The binder in this study covers a patch of short strands and loops on a bulb-type lectin domain-containing protein from a marine metagenome. Acidic side chains dot this surface, set among small residues such as glycine, alanine and serine.

Target sequence: MANSIINSQGRSVLHIDSDDGAITLAELKATNEATVVSADIVEMFWQTATSIAIDRGGTEVHTFTGTGHWNLTAAGTVLSGTNTADIGINVSGDSYAIIVVHKQYTGG

The binder is a nanobody, numbered sequentially along its chain rather than by an antibody scheme.

Starting sequence: EVQLVESGGGVVQPGGSLRLSCVASRITVSEYAFAWYRQTPGNQRDWLATIYKKGNLHYADSVKGRFTVSRDNAKNTVYLQMNSLRPEDTALYYCRDLINNYWGQGTLVTVSS

Computed backbone of the complex, before any changes:
Amino acid sequence: MANSIINSQGRSVLHIDSDDGAITLAELKATNEATVVSADIVEMFWQTATSIAIDRGGTEVHTFTGTGHWNLTAAGTVLSGTNTADIGINVSGDSYAIIVVHKQYTGG
Amino acid sequence: EVQLVESGGGVVQPGGSLRLSCVASRITVSEYAFAWYRQTPGNQRDWLATIYKKGNLHYADSVKGRFTVSRDNAKNTVYLQMNSLRPEDTALYYCRDLINNYWGQGTLVTVSS
Repeated sequence: MANSIINSQGRSVLHIDSDDGAITLAELKATNEATVVSADIVEMFWQTATSIAIDRGGTEVHTFTGTGHWNLTAAGTVLSGTNTADIGINVSGDSYAIIVVHKQYTGG
Repeated sequence: EVQLVESGGGVVQPGGSLRLSCVASRITVSEYAFAWYRQTPGNQRDWLATIYKKGNLHYADSVKGRFTVSRDNAKNTVYLQMNSLRPEDTALYYCRDLINNYWGQGTLVTVSS
């Protein structure tokens, strides 16, 4: 299954299935949402035979290996980077992830 | 050891074109995402464009429509075609393997009349 995005109000879920690529802030917009101006990665489940490297607008954020789960909201933080930039997904082999994203909008 | 070697930089007039090359050794360019960056003195490296494993392309707004990234798997080379060059494009240009975090040494582009 190729990478896919499920958008809802305030929240998006990214499904990574061995494809690399960029996910733009425009692609995170649900029907009837305002323009998305920033996006915070707040949770990630992953399983990879190699690695999954995440960037924000070309700036590296983190490289995940093995199998794991980070709930950054429970830790009171976000997976940091330039949160106004597009999300880059970089993979080299069989890689699966669920990435939970919280969004901010123009005017609020 | 992995090496990325940029070339094709030079002096060009405004409105001109250059094609930069990034030749990879000991890694296969079709197996990893590669990106181009540029840097001016005293500033951080700016991301310009990425070519992903499947050939999908992603560009910074500042270069969209003027720059095109591509690759030739037979030559194990990633390219940056730069058109409609402007003085503000003057910089040291680098290629980078986004997974393994290898960088080239850079190639200088000077745009001046």

Every structure and binding effect here is computed rather than measured. At the outset, the nanobody's CDR2 lies over target residues 19 to 22, its CDR3 reaches target Glu60, Asn90 and Val91, and its framework rests against target Gly57 and Gly58. Each design modifies the incumbent, the best sequence so far.

## Design 1: Y52W, L98I, N101I

Together, Y52W, L98I and N101I are expected to lower affinity sharply. In the incumbent, binder Tyr52 lies against target Asp20, Gly21 and Ala22, Leu98 meets target Asn90, and Asn101 grazes target Glu60. The variant cannot be placed reliably. Tryptophan may be too bulky, though any of the changes could be responsible.

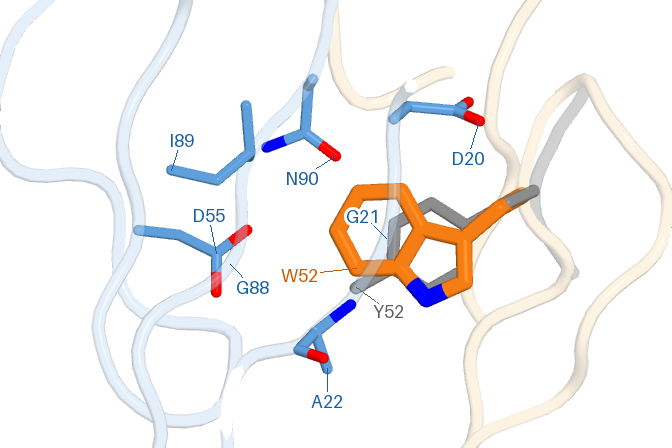
Y52W overlaid on the earlier pose near target Asp20, Gly21 and Ala22, with the old side chain gray, the new one orange and target residues blue. These views use one predicted model apiece and draw its polar contacts as dashes; a bond that most other predictions lack is treated as absent in the text.

## Design 2: K53R, I99V

K53R with I99V likely makes the nanobody a tighter binder. Binder Arg53 keeps the lysine's contacts with target Asp20 and Val91 and adds a hydrogen bond to the backbone of target Ser18, plausibly because arginine offers more donors. The smaller Val99 still rests on target Asn90 and Val91. Both changes carry forward.

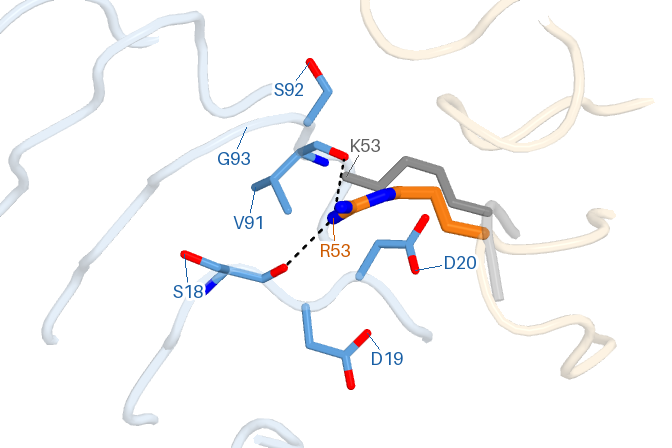
K53R beside target Ser18, Asp20 and Val91.

## Design 3: Y32E, A33P, Y52F

With Y32E, A33P and Y52F applied, binding is presumably much reduced, and no dependable pose emerges. Glutamate replaces the binder ring that leans on target Ser92, bringing negative charge toward an acidic surface. Proline constrains CDR1, and position 52 loses its hydroxyl. Their effects cannot be separated.

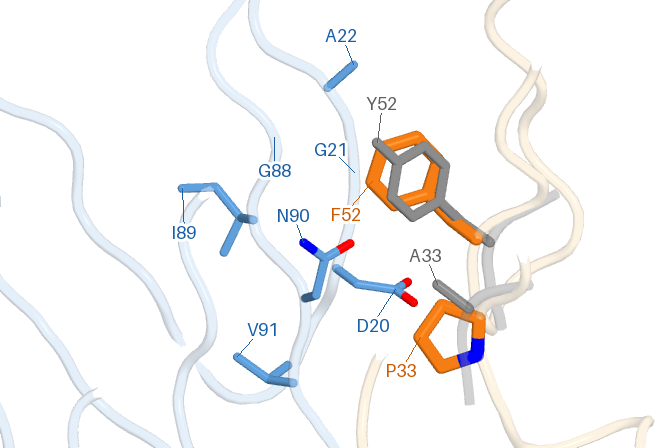
Y52F and A33P overlaid on the earlier pose near target Asp20, Gly21 and Asn90.

## Design 4: A33G, Y52V, R53K

When A33G, Y52V and R53K enter the incumbent, predicted binding is greatly weakened. The complex is too uncertain to read. Valine probably cannot cover target residues 20 to 22 as binder Tyr52 does, and lysine undoes the change that reached target Ser18.

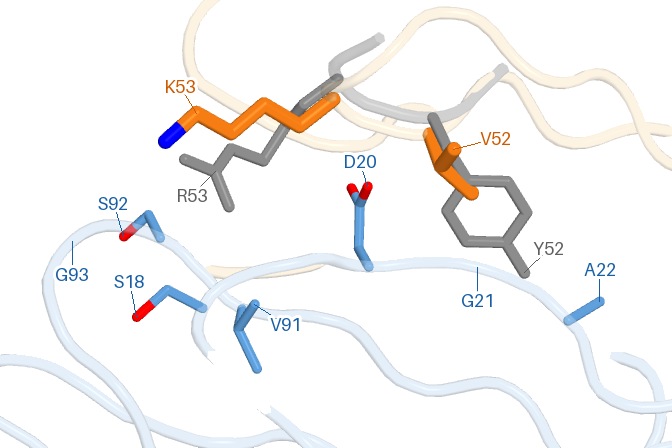
R53K and Y52V overlaid on the earlier pose near target Ser18, Asp20 and Ala22.

## Design 5: A33G, L98I

Per the model, A33G with L98I probably impairs recognition of the target. Binder Gly33 gives up alanine's light touch on target Asp20 and Asn90, while Ile98 still meets Asn90. Binder Arg53 loses its packing against target Asp20 and its hydrogen bond to Val91, suggesting a small shift in how the loops sit.

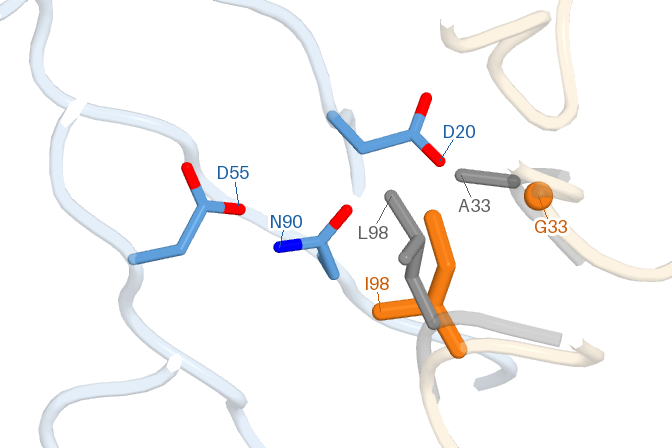
L98I and A33G with target Asp20, Asp55 and Asn90.

## Design 6: Y32I, R96H, L98Y

Y32I, R96H and L98Y are expected to cut affinity steeply, and the model finds no convincing pose. Binder Arg96 forms a salt bridge with target Glu60 that a shorter, mostly neutral histidine is unlikely to replace. The side chains facing target Ser92 and Asn90 also change shape, so the cause is uncertain.

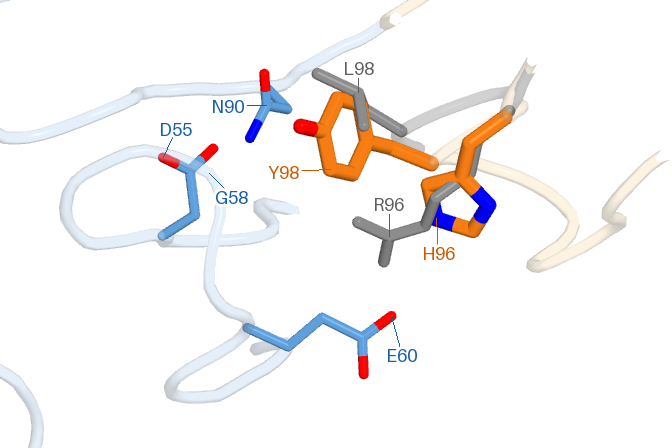
L98Y and R96H overlaid on the earlier pose near target Glu60 and Asn90.

## Design 7: A33S, K54D

A33S with K54D likely makes a far looser binder. Binder Ser33 gains a hydrogen bond to target Asp20, but Asp54 loses the lysine's packing and salt bridge with target Asp19 and only brushes Asp20. Repulsion between the new carboxylate and this acidic loop is a plausible explanation.

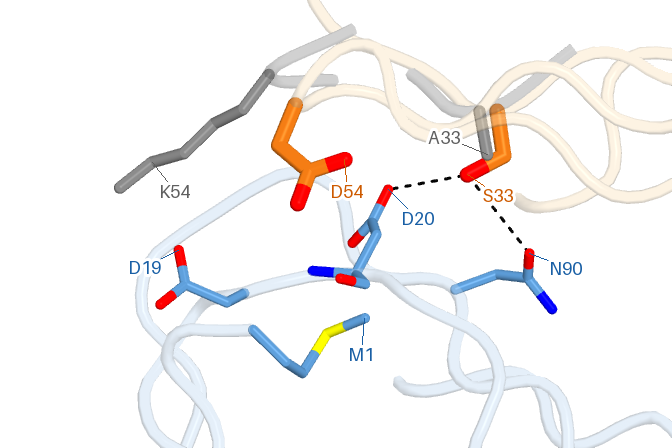
K54D and A33S near target Asp19, Asp20 and Asn90.

## Design 8: K54V, L98M

With K54V and L98M applied, binding is presumably enhanced. Binder Val54 sits against target Asp19, and its backbone hydrogen-bonds to Asp20. Met98 takes over the contact with target Asn90, while binder Arg53 stops packing against Asp20. The salt bridge to Asp19 thus appears dispensable, which points to the added negative charge as the likelier trouble with Asp54. This becomes the incumbent.

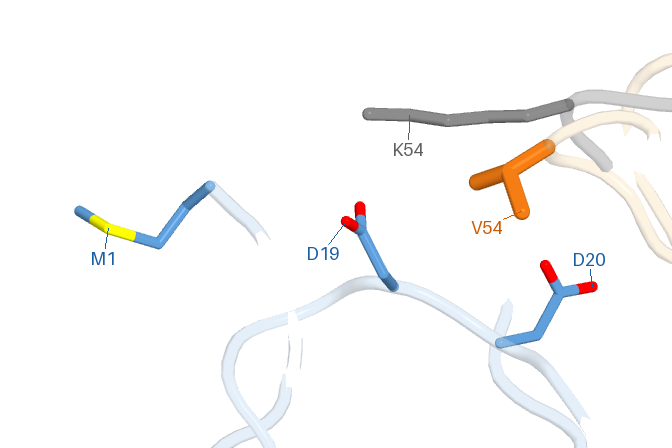
K54V beside target Asp19 and Asp20.

## Design 9: E31G, F34M

When E31G and F34M are introduced, predicted binding is essentially unchanged. Binder position 31 only skims target Ser92 as either residue, and position 34 makes no lasting contact. The incumbent stays.

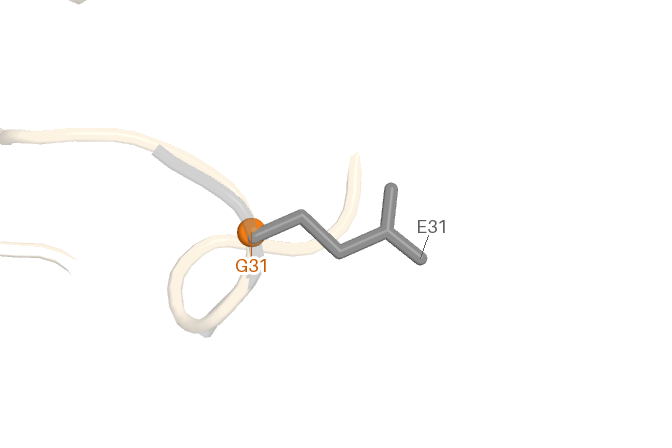
E31G, with no target residue close enough to be drawn.

## Design 10: Y52R, V54T, N101Q

Per the model, Y52R, V54T and N101Q probably impair recognition severely. Binder Arg52 forms salt bridges with target Asp55 and Asp86 but leaves Asp20 and Gly21. Thr54 rests on target Asp20 instead of Asp19, and Gln101 stays peripheral.

Despite some new contacts elsewhere, binder Arg53 loses its hydrogen bonds to target Ser18 and Val91, and Tyr37 loses its bond to target Gly58. The new charge pairs seem to come at the cost of the original fit.

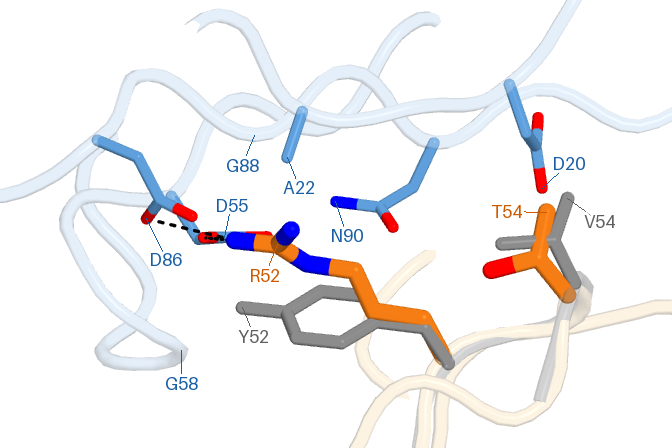
Y52R and V54T near target Asp20, Asp55 and Asp86, with the old binder overlaid on the new pose.

## Design 11: Y52F, M98H, V99S

Y52F, M98H and V99S are expected to lower affinity greatly, leaving the pose unresolved. The CDR3 side chains covering target Asn90 and Val91 both turn polar, which may spoil their packing. That prevents a clean verdict on the hydroxyl of binder Tyr52.

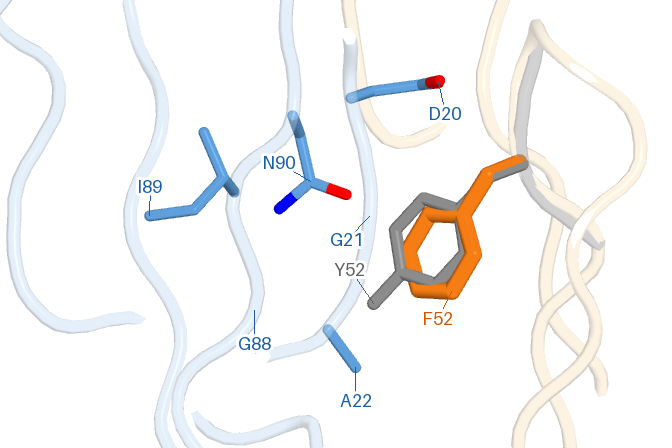
Y52F overlaid on the earlier pose near target Asp20, Gly21 and Ala22.

## Design 12: Y52R, R53M

Y52R with R53M likely loosens binding a great deal, and no trustworthy arrangement results. The binder gives up its ring over target Gly21, and methionine cannot supply Arg53's side-chain hydrogen bonds to the backbone of target Ser18 and Val91.

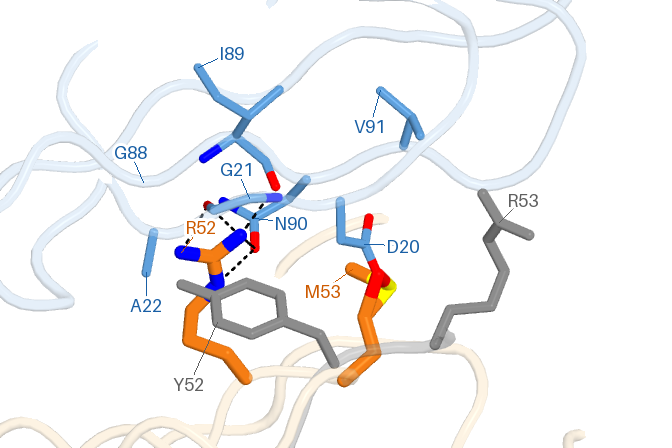
Y52R and R53M near target Asp20, Gly21 and Val91.

## Design 13: Y52G, R96L

With Y52G and R96L applied, binding is presumably far weaker. The model cannot settle on a pose. Glycine removes the binder side chain covering target residues 20 to 22, and leucine has no charge to pair with target Glu60.

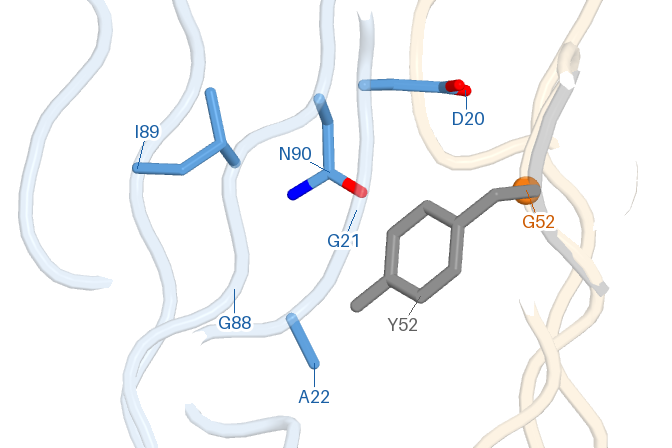
Y52G overlaid on the earlier pose near target Asp20, Gly21 and Ala22.

## Design 14: Y52H, N101S

When Y52H and N101S are introduced, predicted binding falls steeply and the pose becomes unreliable. Binder Asn101 only grazes target Glu60, so suspicion falls mainly on position 52, where histidine's smaller, more polar ring may cover the target poorly.

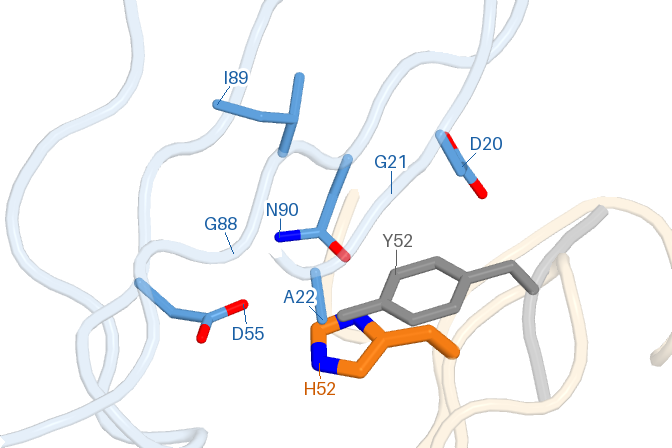
Y52H near target Asp20, Gly21 and Ala22.

## Design 15: Y52H, R96V

Per the model, Y52H with R96V probably damages recognition badly. Histidine again replaces binder Tyr52, now alongside a valine that cannot form the salt bridge to target Glu60. No credible pose is available to tell these effects apart.

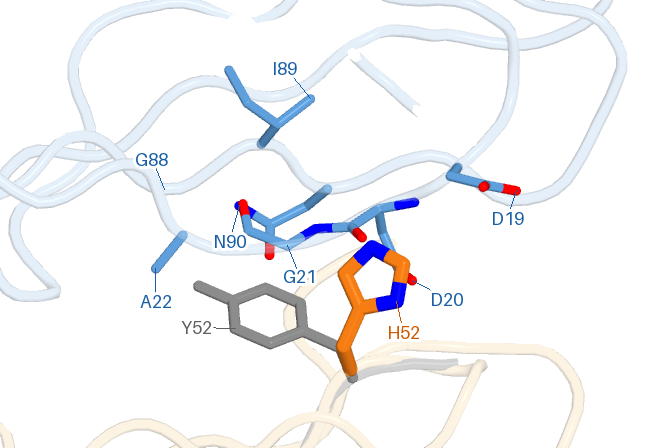
Y52H overlaid on the earlier pose near target Asp20, Gly21 and Ala22.

## Design 16: E31G, A33G, N56A

E31G, A33G and N56A are expected to raise affinity. Binder Gly31 and Gly33 only brush target Ser92 and Asp20 respectively, and position 56 stays clear of the target, but binder Arg53 now lies against Ser92. These contacts do little to explain the gain. Since E31G appeared in a neutral design and A33G in weaker ones, context may matter. All three changes carry forward.

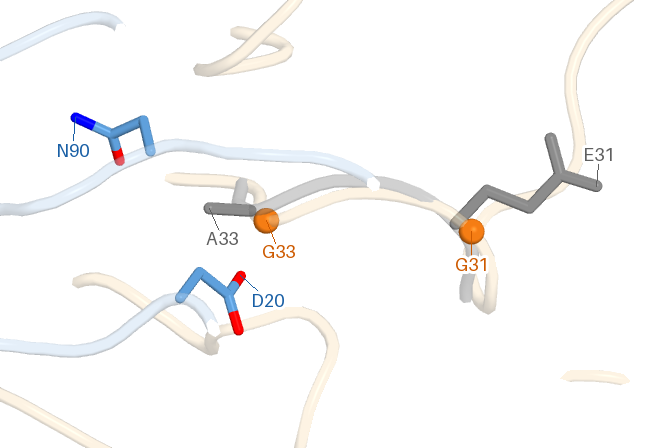
A33G and E31G with target Asp20 and Asn90.

## Design 17: Y52P, R96I

Y52P with R96I likely makes a much looser binder, with no well-defined pose. Proline removes the binder's aromatic ring over target Gly21 and may distort CDR2, while isoleucine removes the charge facing target Glu60.

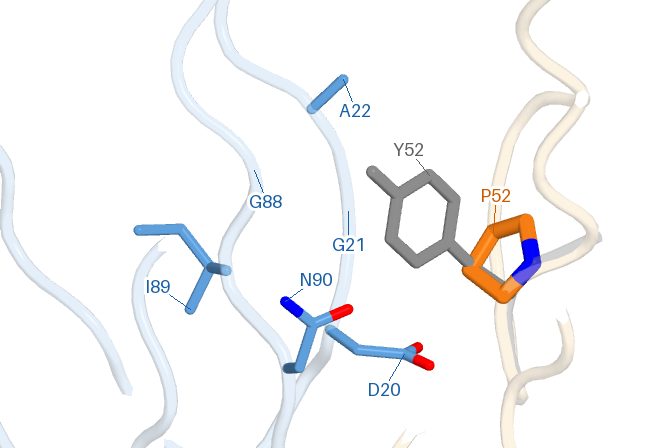
Y52P overlaid on the earlier pose near target Asp20, Gly21 and Ala22.

## Design 18: R53L, V54H, V99H

With R53L, V54H and V99H applied, binding is presumably much reduced. Binder His99 extends to target Ser51 and Ala53 and hydrogen-bonds to Ser51 and Val91. His54 adds a bond to target Asp20 but leaves Asp19. Leu53 touches target Val91 while losing arginine's hold on Ser18 and Ser92. The added contacts apparently do not make up for those lost, or for the missing positive charge.

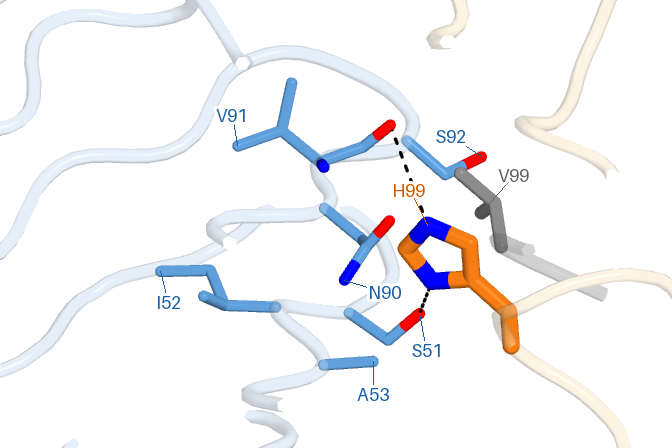
V99H among target Ser51, Ala53, Asn90, Val91 and Ser92.

## What the target wants

The best design overall is design 16, which carries E31G, A33G, K53R, K54V, N56A, L98M and I99V. It has a confidently modelled interface and is predicted to bind far better than the starting nanobody.

Final sequence: EVQLVESGGGVVQPGGSLRLSCVASRITVSGYGFAWYRQTPGNQRDWLATIYRVGALHYADSVKGRFTVSRDNAKNTVYLQMNSLRPEDTALYYCRDMVNNYWGQGTLVTVSS

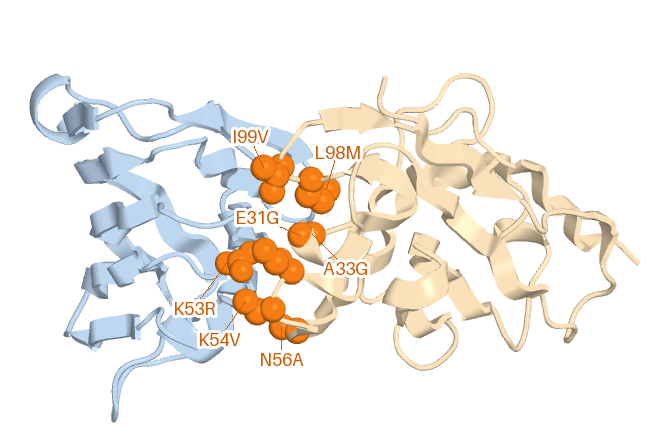
The final complex, with the target pale blue, the binder pale orange and the side chains that differ from the start as orange spheres.

The predictions favor keeping binder Tyr52 over target residues 20 to 22 and binder Arg96 paired with target Glu60. Every design replacing either fares far worse in the model, although none changes one alone. They also favor arginine at binder position 53, reaching the backbone of target Ser18, and a compact, uncharged valine at 54 against target Asp19. Nonpolar side chains, methionine at 98 and valine at 99, suit the strand and loop spanning target Asn90 to Ser92.

Binder Tyr32 on target Ser92, Tyr37 and Trp47 around target Gly58, and His58 bonded to target Asp86 complete the interface, though the last three are never varied. The predictions argue against placing negative charge beside target Asp19 and Asp20, and against trading the existing fit for extra salt bridges or hydrogen bonds.